User: A helix leucine, flanked in the starting model by two aromatic side chains of an antibody Fv, marks this site on an Actinomycetes protein of the Asp23 family (cell envelope-related function).

The target: MTSAPEPDRAERLAALVLAVPDVADLHGGQFGEVATYLPGRRVSGISLTEDACAVHISVRYPANVVEVAARVRAALAAELAVPVHVTVEDVRSEGHPR

The starting Fv: VH: QVQLQESGPGLVKPSETLSLTCTVSGFTFKYPFDHWVRQAPGKGLEWLGVIVGGWVTKYNTPFTSRLTISVDTSKNQFSLKLSSVTAADTAVYYCARSRNNDDYHWGQGTLVTVSS VL: EIVLTQSPDFQSVTPKEKVTITCRASQSVGSNLHWYQQKPDQSPKLLIKHATTLESGIPSRFSGSGSGTDFTLTINSLEAEDAATYYCQQLGSWPLTFGQGTKLEIK

Backbone model:
Amino acid sequence: MTSAPEPDRAERLAALVLAVPDVADLHGGQFGEVATYLPGRRVSGISLTEDACAVHISVRYPANVVEVAARVRAALAAELAVPVHVTVEDVRSEGHPR
Amino acid sequence: QVQLQESGPGLVKPSETLSLTCTVSGFTFKYPFDHWVRQAPGKGLEWLGVIVGGWVTKYNTPFTSRLTISVDTSKNQFSLKLSSVTAADTAVYYCARSRNNDDYHWGQGTLVTVSS
Amino acid sequence: EIVLTQSPDFQSVTPKEKVTITCRASQSVGSNLHWYQQKPDQSPKLLIKHATTLESGIPSRFSGSGSGTDFTLTINSLEAEDAATYYCQQLGSWPLTFGQGTKLEIK
């Protein structure tokens, strides 16, 4: 096997989300309940069913959470036929002096 | 500790394809941002593109038709192919890996000369 | 594409002096701006991330300020080893872009 295996659909969606500017990370929900389970691994922050895709993220301060969520929704809507629901769980401030 | 090393031919003929590989050692991120950056002699830094998580690519506008970035996860490597090169593509090529555009780790760079 | 314009292009400075380098973005990048130092024949070295956060291992004489479109790198009490070219990079919009560079020399 000389080439990289193709990523699963959920892993592809995770990379698309992380590539949106001002997304700090995927977020698994308060109890880790938002995830897609794959053989031997787990994609946190993406829950894809036949009816919808739920995406939970952290946003980098001081970005506008509404605008970032809309950009994430748009990026995933280009790849999915089902509705995409984006939840911002947290706003992260990385090393800003007060 | 993450370390990056570029490898590939230092001399490429005009009109051919420039091909480089970056080998990453040490621990890595689940969804790394794998970048290529170049610097023509005496000039500034030019971002070429990125592959995120091994799948999502973003390319700088002048390179969208000529540039391919790909990943070989089994070897912890990512690669650059730049087709139809000219003398203007002569540069030091750097690979870099980051987390969410944070925690950048740079290779030492490799000079590629495009000459007939 | 977001164009970053640095000032000055070149500056010759005396050790112990305060040095200020500016970076202006053609449109807002929020705090998504990094500063790099590059010495001859070396890869770029990250100094400041997200406009103001000093990278681990970087001397405290380096600091960054600004947000939106106007950013400043400050070297408080310049040392001889700070002779280098400095670049800003924006990460607020694809494609990522670098400023043209500011070369600092020691008198």

How do they meet?

Model: All structures and binding effects here are computed, not measured. Numbering runs sequentially along each chain, without an antibody scheme.

That leucine is target Leu18, and heavy-chain Tyr31 and Phe33 lie against it. Heavy-chain Val52, Trp55 and Val56 cover more of the same helix, while the light chain reaches target Ala19, Pro21, Asp22 and Arg60. Each candidate is compared with the template, meaning the best design so far.

User: Suppose heavy-chain N100R is present. Does the Fv become a poorer binder?

Model: No, it is predicted to be a better one, and this candidate becomes the template. In CDR-H3, Asn100 hydrogen-bonds to the backbone of target Ala24. Arginine keeps that bond, lies against target Leu18 and forms a salt bridge with Asp25, so both its length and its charge probably help. Elsewhere, heavy-chain Tyr31 gains contact with target Ala15, and light-chain Asn32 bonds to target Arg60.

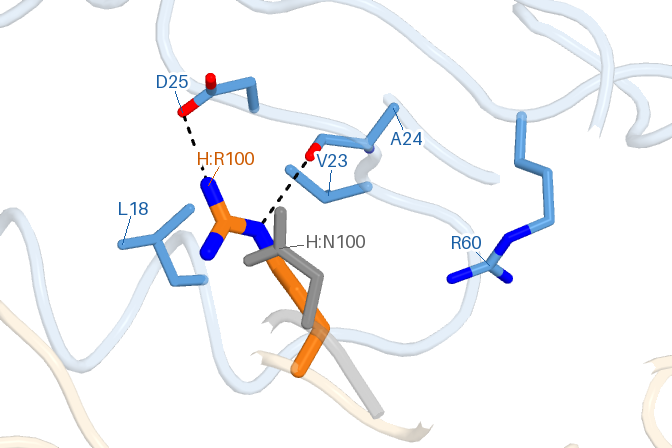
Heavy-chain N100R, with the old side chain gray, the new one orange, and target Leu18, Ala24 and Asp25 among the blue residues. The close-ups each come from a single predicted structure, whose polar contacts are dashed; only those that persist from model to model count as bonds in the text.

User: Evaluate heavy-chain F33I against the template.

Model: It is predicted to underperform badly. Phe33, in CDR-H1, rests against target Ala19. With isoleucine the complex cannot be modelled reliably, so the new contacts are unknown. A branched side chain may be a poor replacement for a broad ring against the helix.

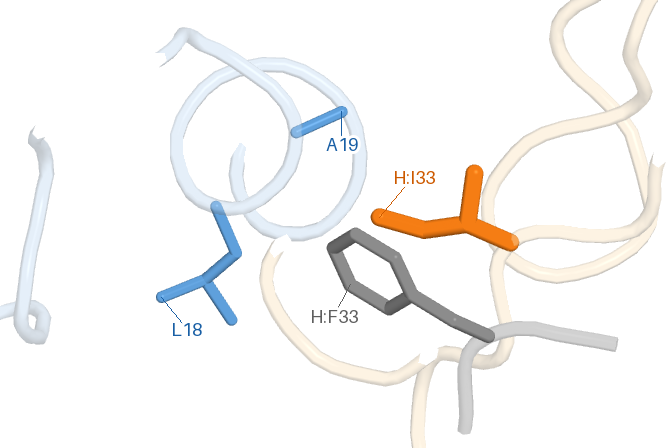
Heavy-chain F33I beside target Leu18 and Ala19.

User: Would light-chain N32Y strengthen the grip on the target?

Model: No, it greatly weakens the predicted grip. Asn32, in CDR-L1, hydrogen-bonds to target Asp22 and Arg60, as suits an amide that can both donate and accept. The tyrosine candidate has no dependable placement, perhaps because the ring is too bulky for this polar spot.

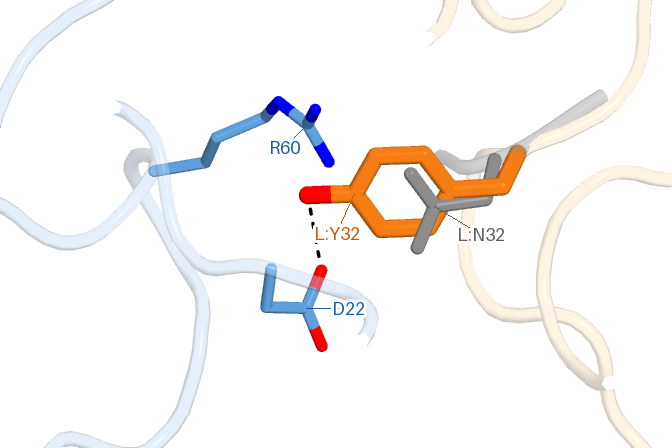
Light-chain N32Y beside target Asp22 and Arg60.

User: Can you tell me whether light-chain G92M damages the interface?

Model: No, binding is expected to hold, and the template keeps glycine. Gly92, in CDR-L3, only grazes target Pro21, and methionine merely brushes Pro21 and Arg71, which suggests a peripheral position. Meanwhile, heavy-chain Tyr31 trades contact with target Ala15 for a hydrogen bond to Glu11, and heavy-chain Arg100 settles against target Ala24.

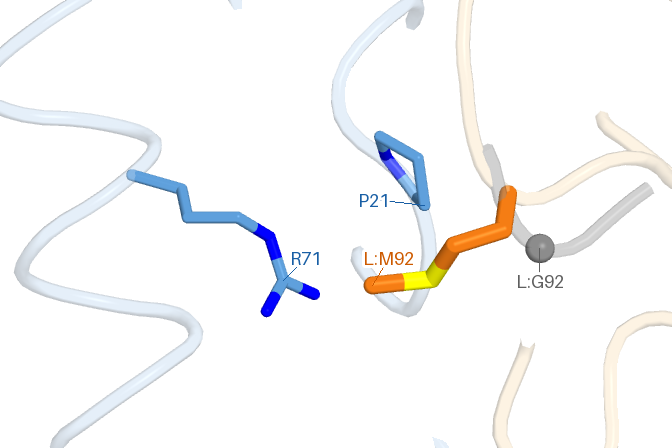
Light-chain G92M with target Pro21 and Arg71.

User: Is the heavy-chain Y31I candidate a stronger binder than the template?

Model: No, it is computed to be about equivalent, so tyrosine stays. Both side chains at this CDR-H1 position cover target Ala14, Ala15 and Leu18, suggesting that nonpolar coverage matters more than aromaticity. Heavy-chain Arg100 adds packing against target Asp25, while light-chain Asn32 loses its bond to target Arg60.

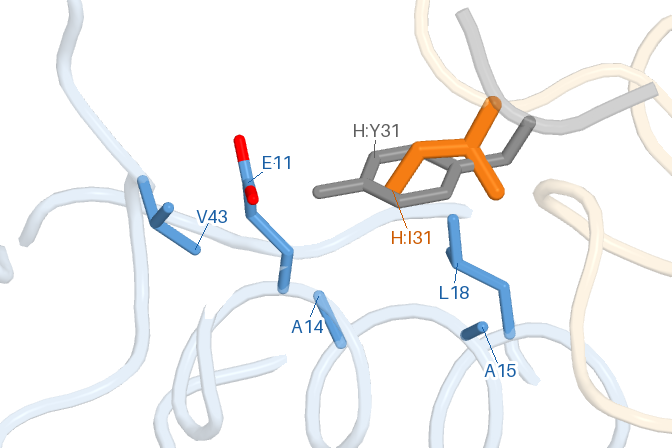
Heavy-chain Y31I with target Ala14, Ala15 and Leu18.

User: Assess whether heavy-chain R100D damages binding.

Model: It does; predicted binding suffers severely. Arginine engages target Leu18, Ala24 and Asp25, whereas aspartate yields no trustworthy arrangement to inspect. A short, negative side chain would forfeit the salt bridge and plausibly repel Asp25.

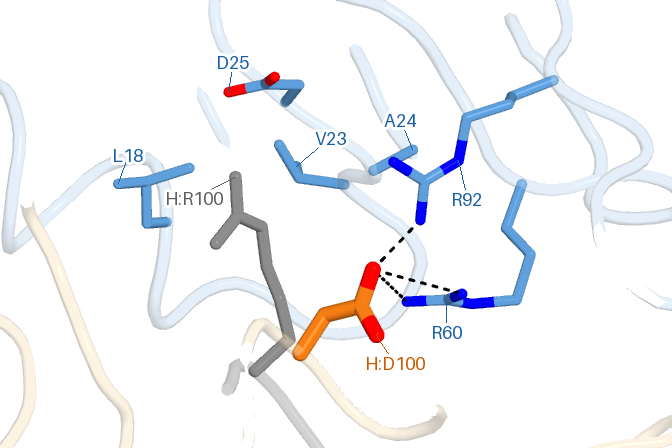
Heavy-chain R100D with target Leu18, Ala24 and Asp25.

User: Suppose the Fv carries heavy-chain Y31H. Is it a poorer binder?

Model: Yes, a poorer one by prediction. Histidine still meets target Leu18 but gives up tyrosine's contacts with Ala14 and Ala15. Since isoleucine preserves those contacts and is tolerated, the more polar histidine probably covers this nonpolar patch too poorly.

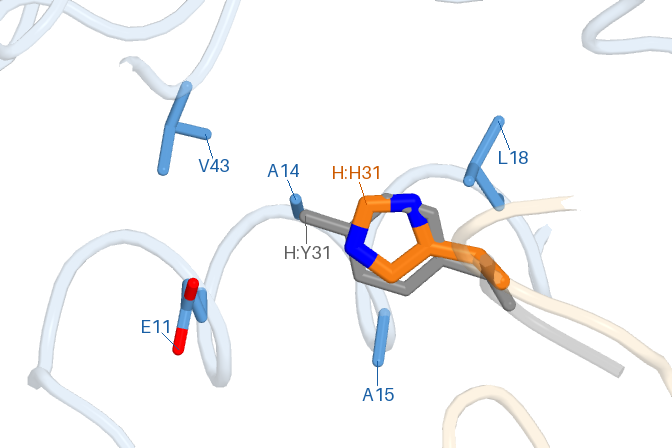
Heavy-chain Y31H with target Ala14, Ala15 and Leu18.

User: How does heavy-chain D102Y compare with the template?

Model: It is predicted to outperform the template and takes its place. Asp102, in CDR-H3, has no persistent target contact, although in the starting model it lies near the similarly charged target Glu94. Tyrosine only skims Glu94. Relief of repulsion is possible, but the contacts do not really explain the gain.

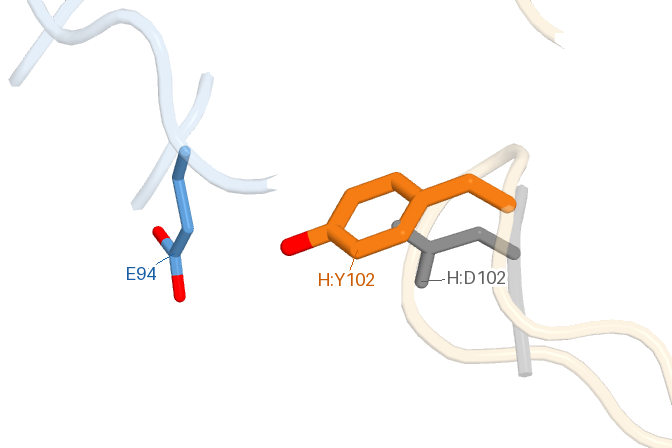
Heavy-chain D102Y with target Glu94.

User: Would heavy-chain F33H tighten the hold on the target?

Model: No, the modelled hold is far weaker. In this template, Phe33 lies against target Leu18 and Ala19. Histidine replaces that packing with a hydrogen bond to the Leu18 backbone, and heavy-chain Val52 picks up target Ala19. Apparently neither makes up for the lost nonpolar ring.

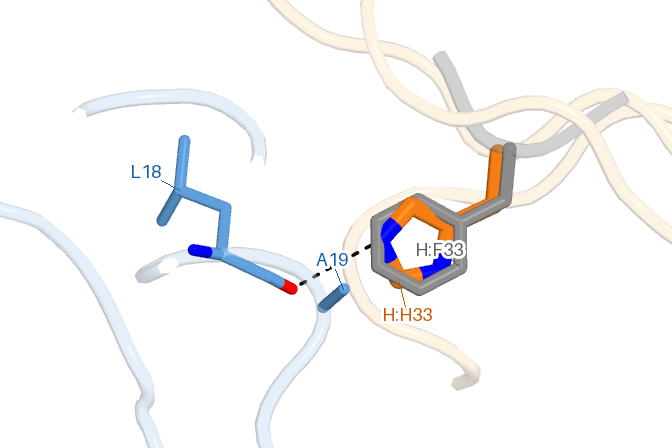
Heavy-chain F33H beside target Leu18 and Ala19.

User: Can you say whether heavy-chain R100H harms the interface?

Model: Yes, binding is expected to suffer greatly. Histidine retains the bond to the target Ala24 backbone, but loses Leu18 and the Asp25 salt bridge, probably because it is shorter and mostly uncharged. Heavy-chain Phe33 also loses target Leu18, and heavy-chain Val52 loses target Ala15.

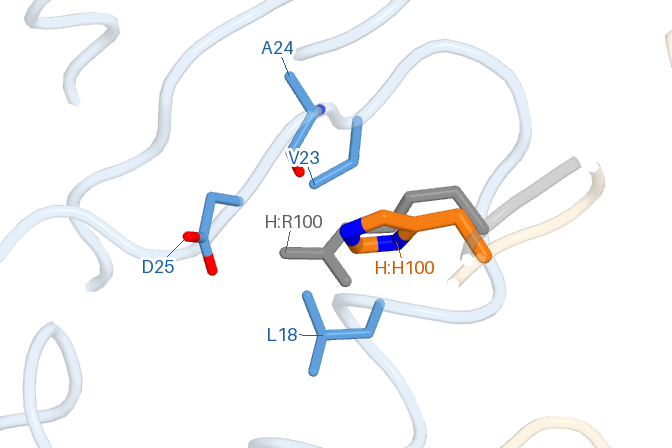
Heavy-chain R100H with target Leu18, Ala24 and Asp25.

User: Does the heavy-chain R100I candidate bind more strongly than the template?

Model: No, it is predicted to be weaker. Isoleucine contacts target Leu18, Ala24 and Pro97, but makes neither arginine's hydrogen bond nor its salt bridge. Light-chain Trp94 gains contact with target Pro21, while light-chain Ser31 loses a bond to target Arg60. The retained packing may explain why the penalty is smaller than with histidine.

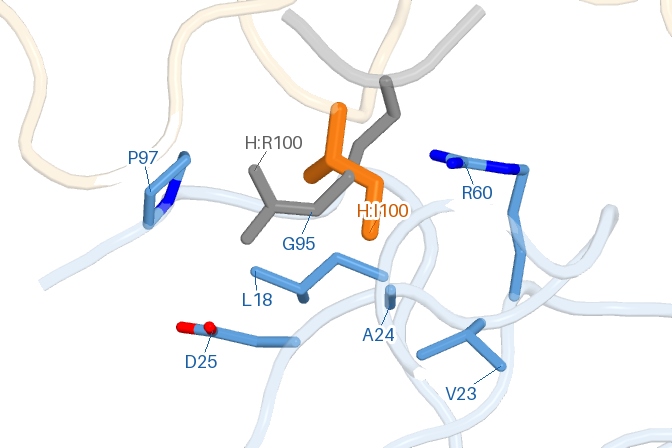
Heavy-chain R100I with target Leu18, Ala24, Asp25 and Pro97.

User: Assess whether heavy-chain F33Q hurts binding.

Model: It does; computed binding falls sharply. Like histidine, glutamine exchanges packing against target Leu18 and Ala19 for a bond to the Leu18 backbone. Heavy-chain Val52 shifts from target Ala15 to Ala19. Taken with the isoleucine result, this suggests that both the shape and the nonpolar character of phenylalanine matter.

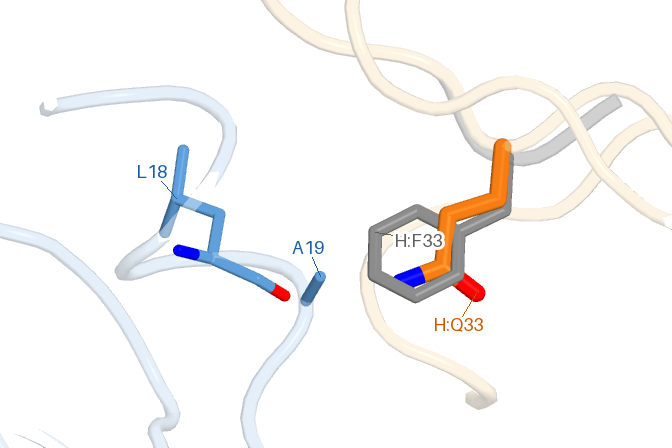
Heavy-chain F33Q beside target Leu18 and Ala19.

User: Suppose heavy-chain R100N restores the starting residue. Is the Fv then a poorer binder?

Model: Yes, it is predicted to be a much poorer one. In this background, asparagine makes only glancing contact with target Ala24, lacking arginine's backbone bond, Leu18 packing and Asp25 salt bridge. The bond from light-chain Ser31 to target Arg60 also disappears. The direction agrees with the earlier comparison of these two residues.

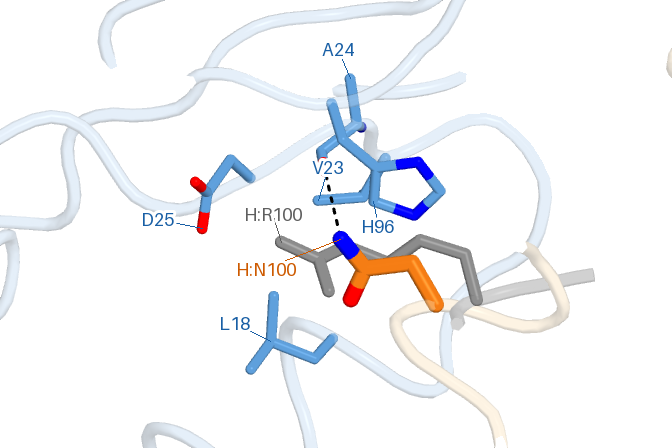
Heavy-chain R100N with target Leu18, Ala24 and Asp25.

User: Evaluate the effect of heavy-chain V52L.

Model: It falls far below the template in predicted binding. Val52, in CDR-H2, sits against target Ala15, whereas leucine meets Ala19, one helical turn along. Both side chains are hydrophobic, so the loss probably reflects fit, with the longer one unable to occupy the same space.

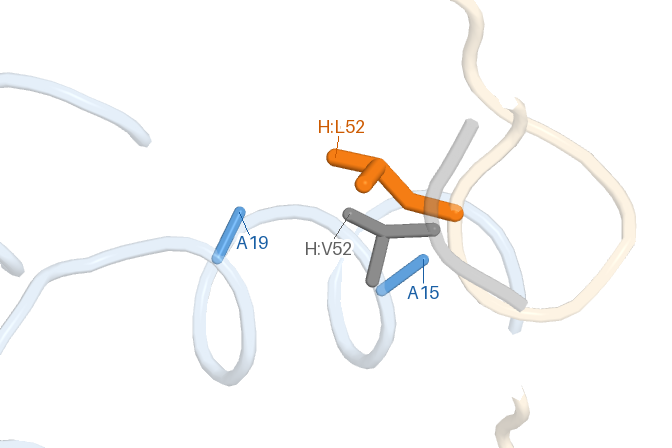
Heavy-chain V52L beside target Ala15 and Ala19.

User: Would light-chain N32D strengthen the grip?

Model: No, the expected grip is much weaker. Asparagine bonds to target Asp22 and Arg60, while the aspartate candidate gives no reliable bound structure. Aspartate is similar in size and might suit Arg60, but it lacks the amide's hydrogen-bond donor and could repel Asp22.

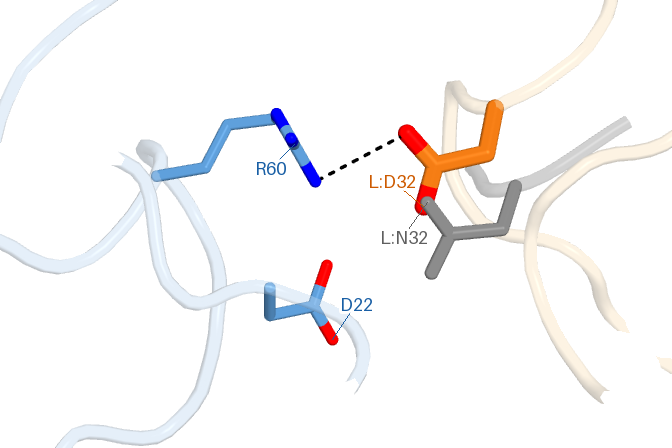
Light-chain N32D beside target Asp22 and Arg60.

User: Can you tell me whether heavy-chain W55L damages the interface?

Model: No, it is predicted to benefit binding, and this candidate becomes the template. Trp55, in CDR-H2, lies against target Pro7, Glu11 and Arg12. Leucine gives up Pro7, keeps the other contacts and adds a hydrogen bond from its own backbone to Arg12. Heavy-chain Val56 also gains contact with that arginine, so the smaller side chain may let the loop sit closer to the helix.

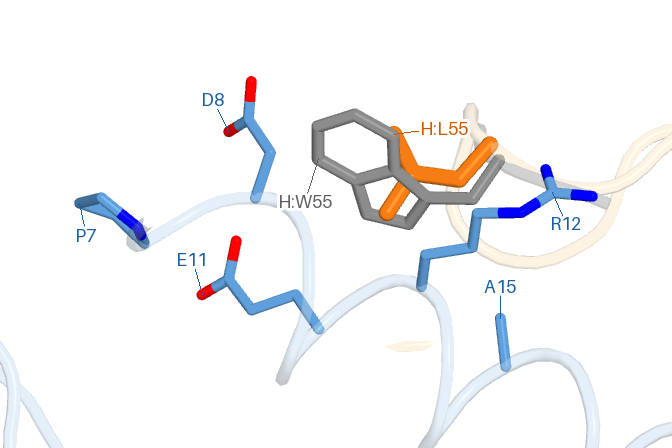
Heavy-chain W55L with target Pro7, Glu11 and Arg12.

User: Is the heavy-chain Y102D candidate a stronger binder than this template?

Model: No, it is modelled as about equivalent, and tyrosine is retained. Neither residue holds a lasting target contact here. The earlier advantage of tyrosine may therefore depend on the rest of the design or reflect variability in the predictions.

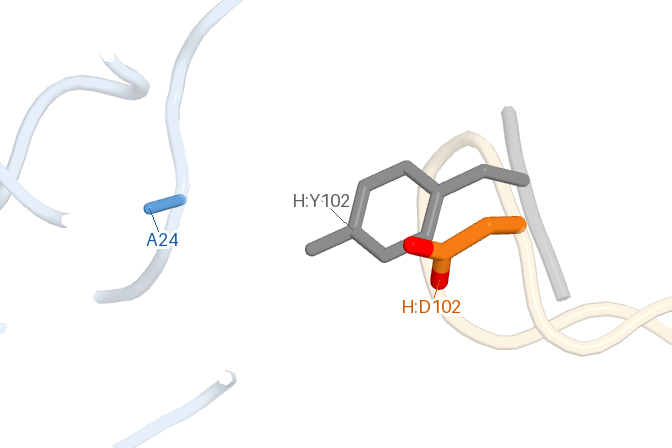
Heavy-chain Y102D with target Ala24.

User: Assess whether heavy-chain R100L damages binding.

Model: It does; predicted binding suffers. Leucine rests against target Leu18 and Ala24 but lacks the backbone bond and the Asp25 salt bridge, while heavy-chain Arg99 gains contact with target Pro97. As with isoleucine, hydrocarbon seems to replace only part of what arginine supplies.

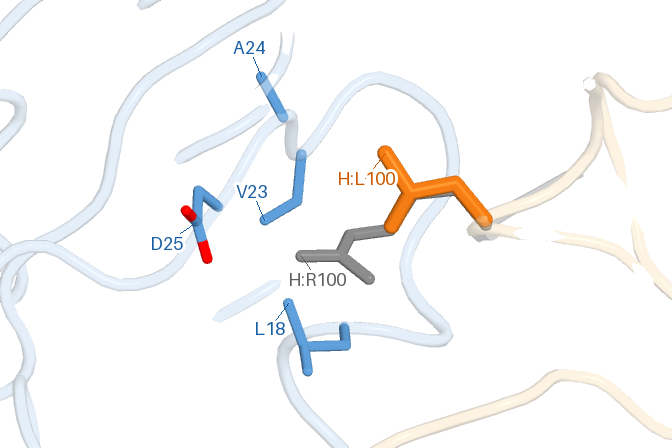
Heavy-chain R100L with target Leu18, Ala24 and Asp25.

User: Which design comes out best overall?

Model: The one carrying the heavy-chain substitutions N100R, D102Y and W55L. It is predicted to bind far better than the starting Fv, and its interface is modelled with confidence.

Its sequences: VH: QVQLQESGPGLVKPSETLSLTCTVSGFTFKYPFDHWVRQAPGKGLEWLGVIVGGLVTKYNTPFTSRLTISVDTSKNQFSLKLSSVTAADTAVYYCARSRRNYDYHWGQGTLVTVSS VL: EIVLTQSPDFQSVTPKEKVTITCRASQSVGSNLHWYQQKPDQSPKLLIKHATTLESGIPSRFSGSGSGTDFTLTINSLEAEDAATYYCQQLGSWPLTFGQGTKLEIK

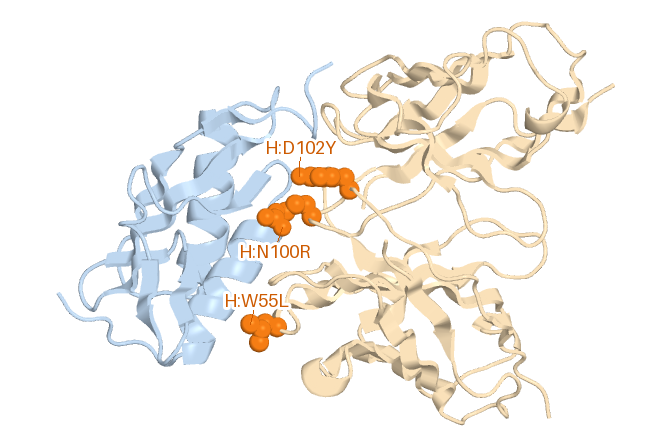
The whole final complex, with the target pale blue, the Fv pale orange, and the side chains of heavy-chain W55L, N100R and D102Y as orange spheres.

User: What does this target want from a binder?

Model: The predictions favor close nonpolar coverage of the target helix around Ala14, Ala15, Leu18 and Ala19. On the heavy chain, that means phenylalanine at 33, compact valine at 52, and tyrosine or isoleucine at 31. Near target Arg12, heavy-chain position 55 does better with leucine than with tryptophan.

Beside the helix, they favor matched polar partners. Heavy-chain Arg100 combines packing against target Leu18, a bond to the Ala24 backbone and a salt bridge with Asp25. Light-chain Asn32 offers a small, neutral amide to target Asp22 and Arg60.

Other contacts are present but untested by substitution. Heavy-chain Lys30 bonds to the target Arg42 backbone, and heavy-chain Val56 lies along the helix. Light-chain Ser31, His50 and Thr53 engage the target's Arg60 and Glu94 patch, and light-chain Trp94 holds target Ala19. Light-chain position 92 and heavy-chain position 102 appear peripheral.

The predictions argue against polar residues or isoleucine at heavy-chain 33, histidine at heavy-chain 31, leucine at heavy-chain 52, bulk or negative charge at light-chain 32, and every tested replacement for heavy-chain Arg100.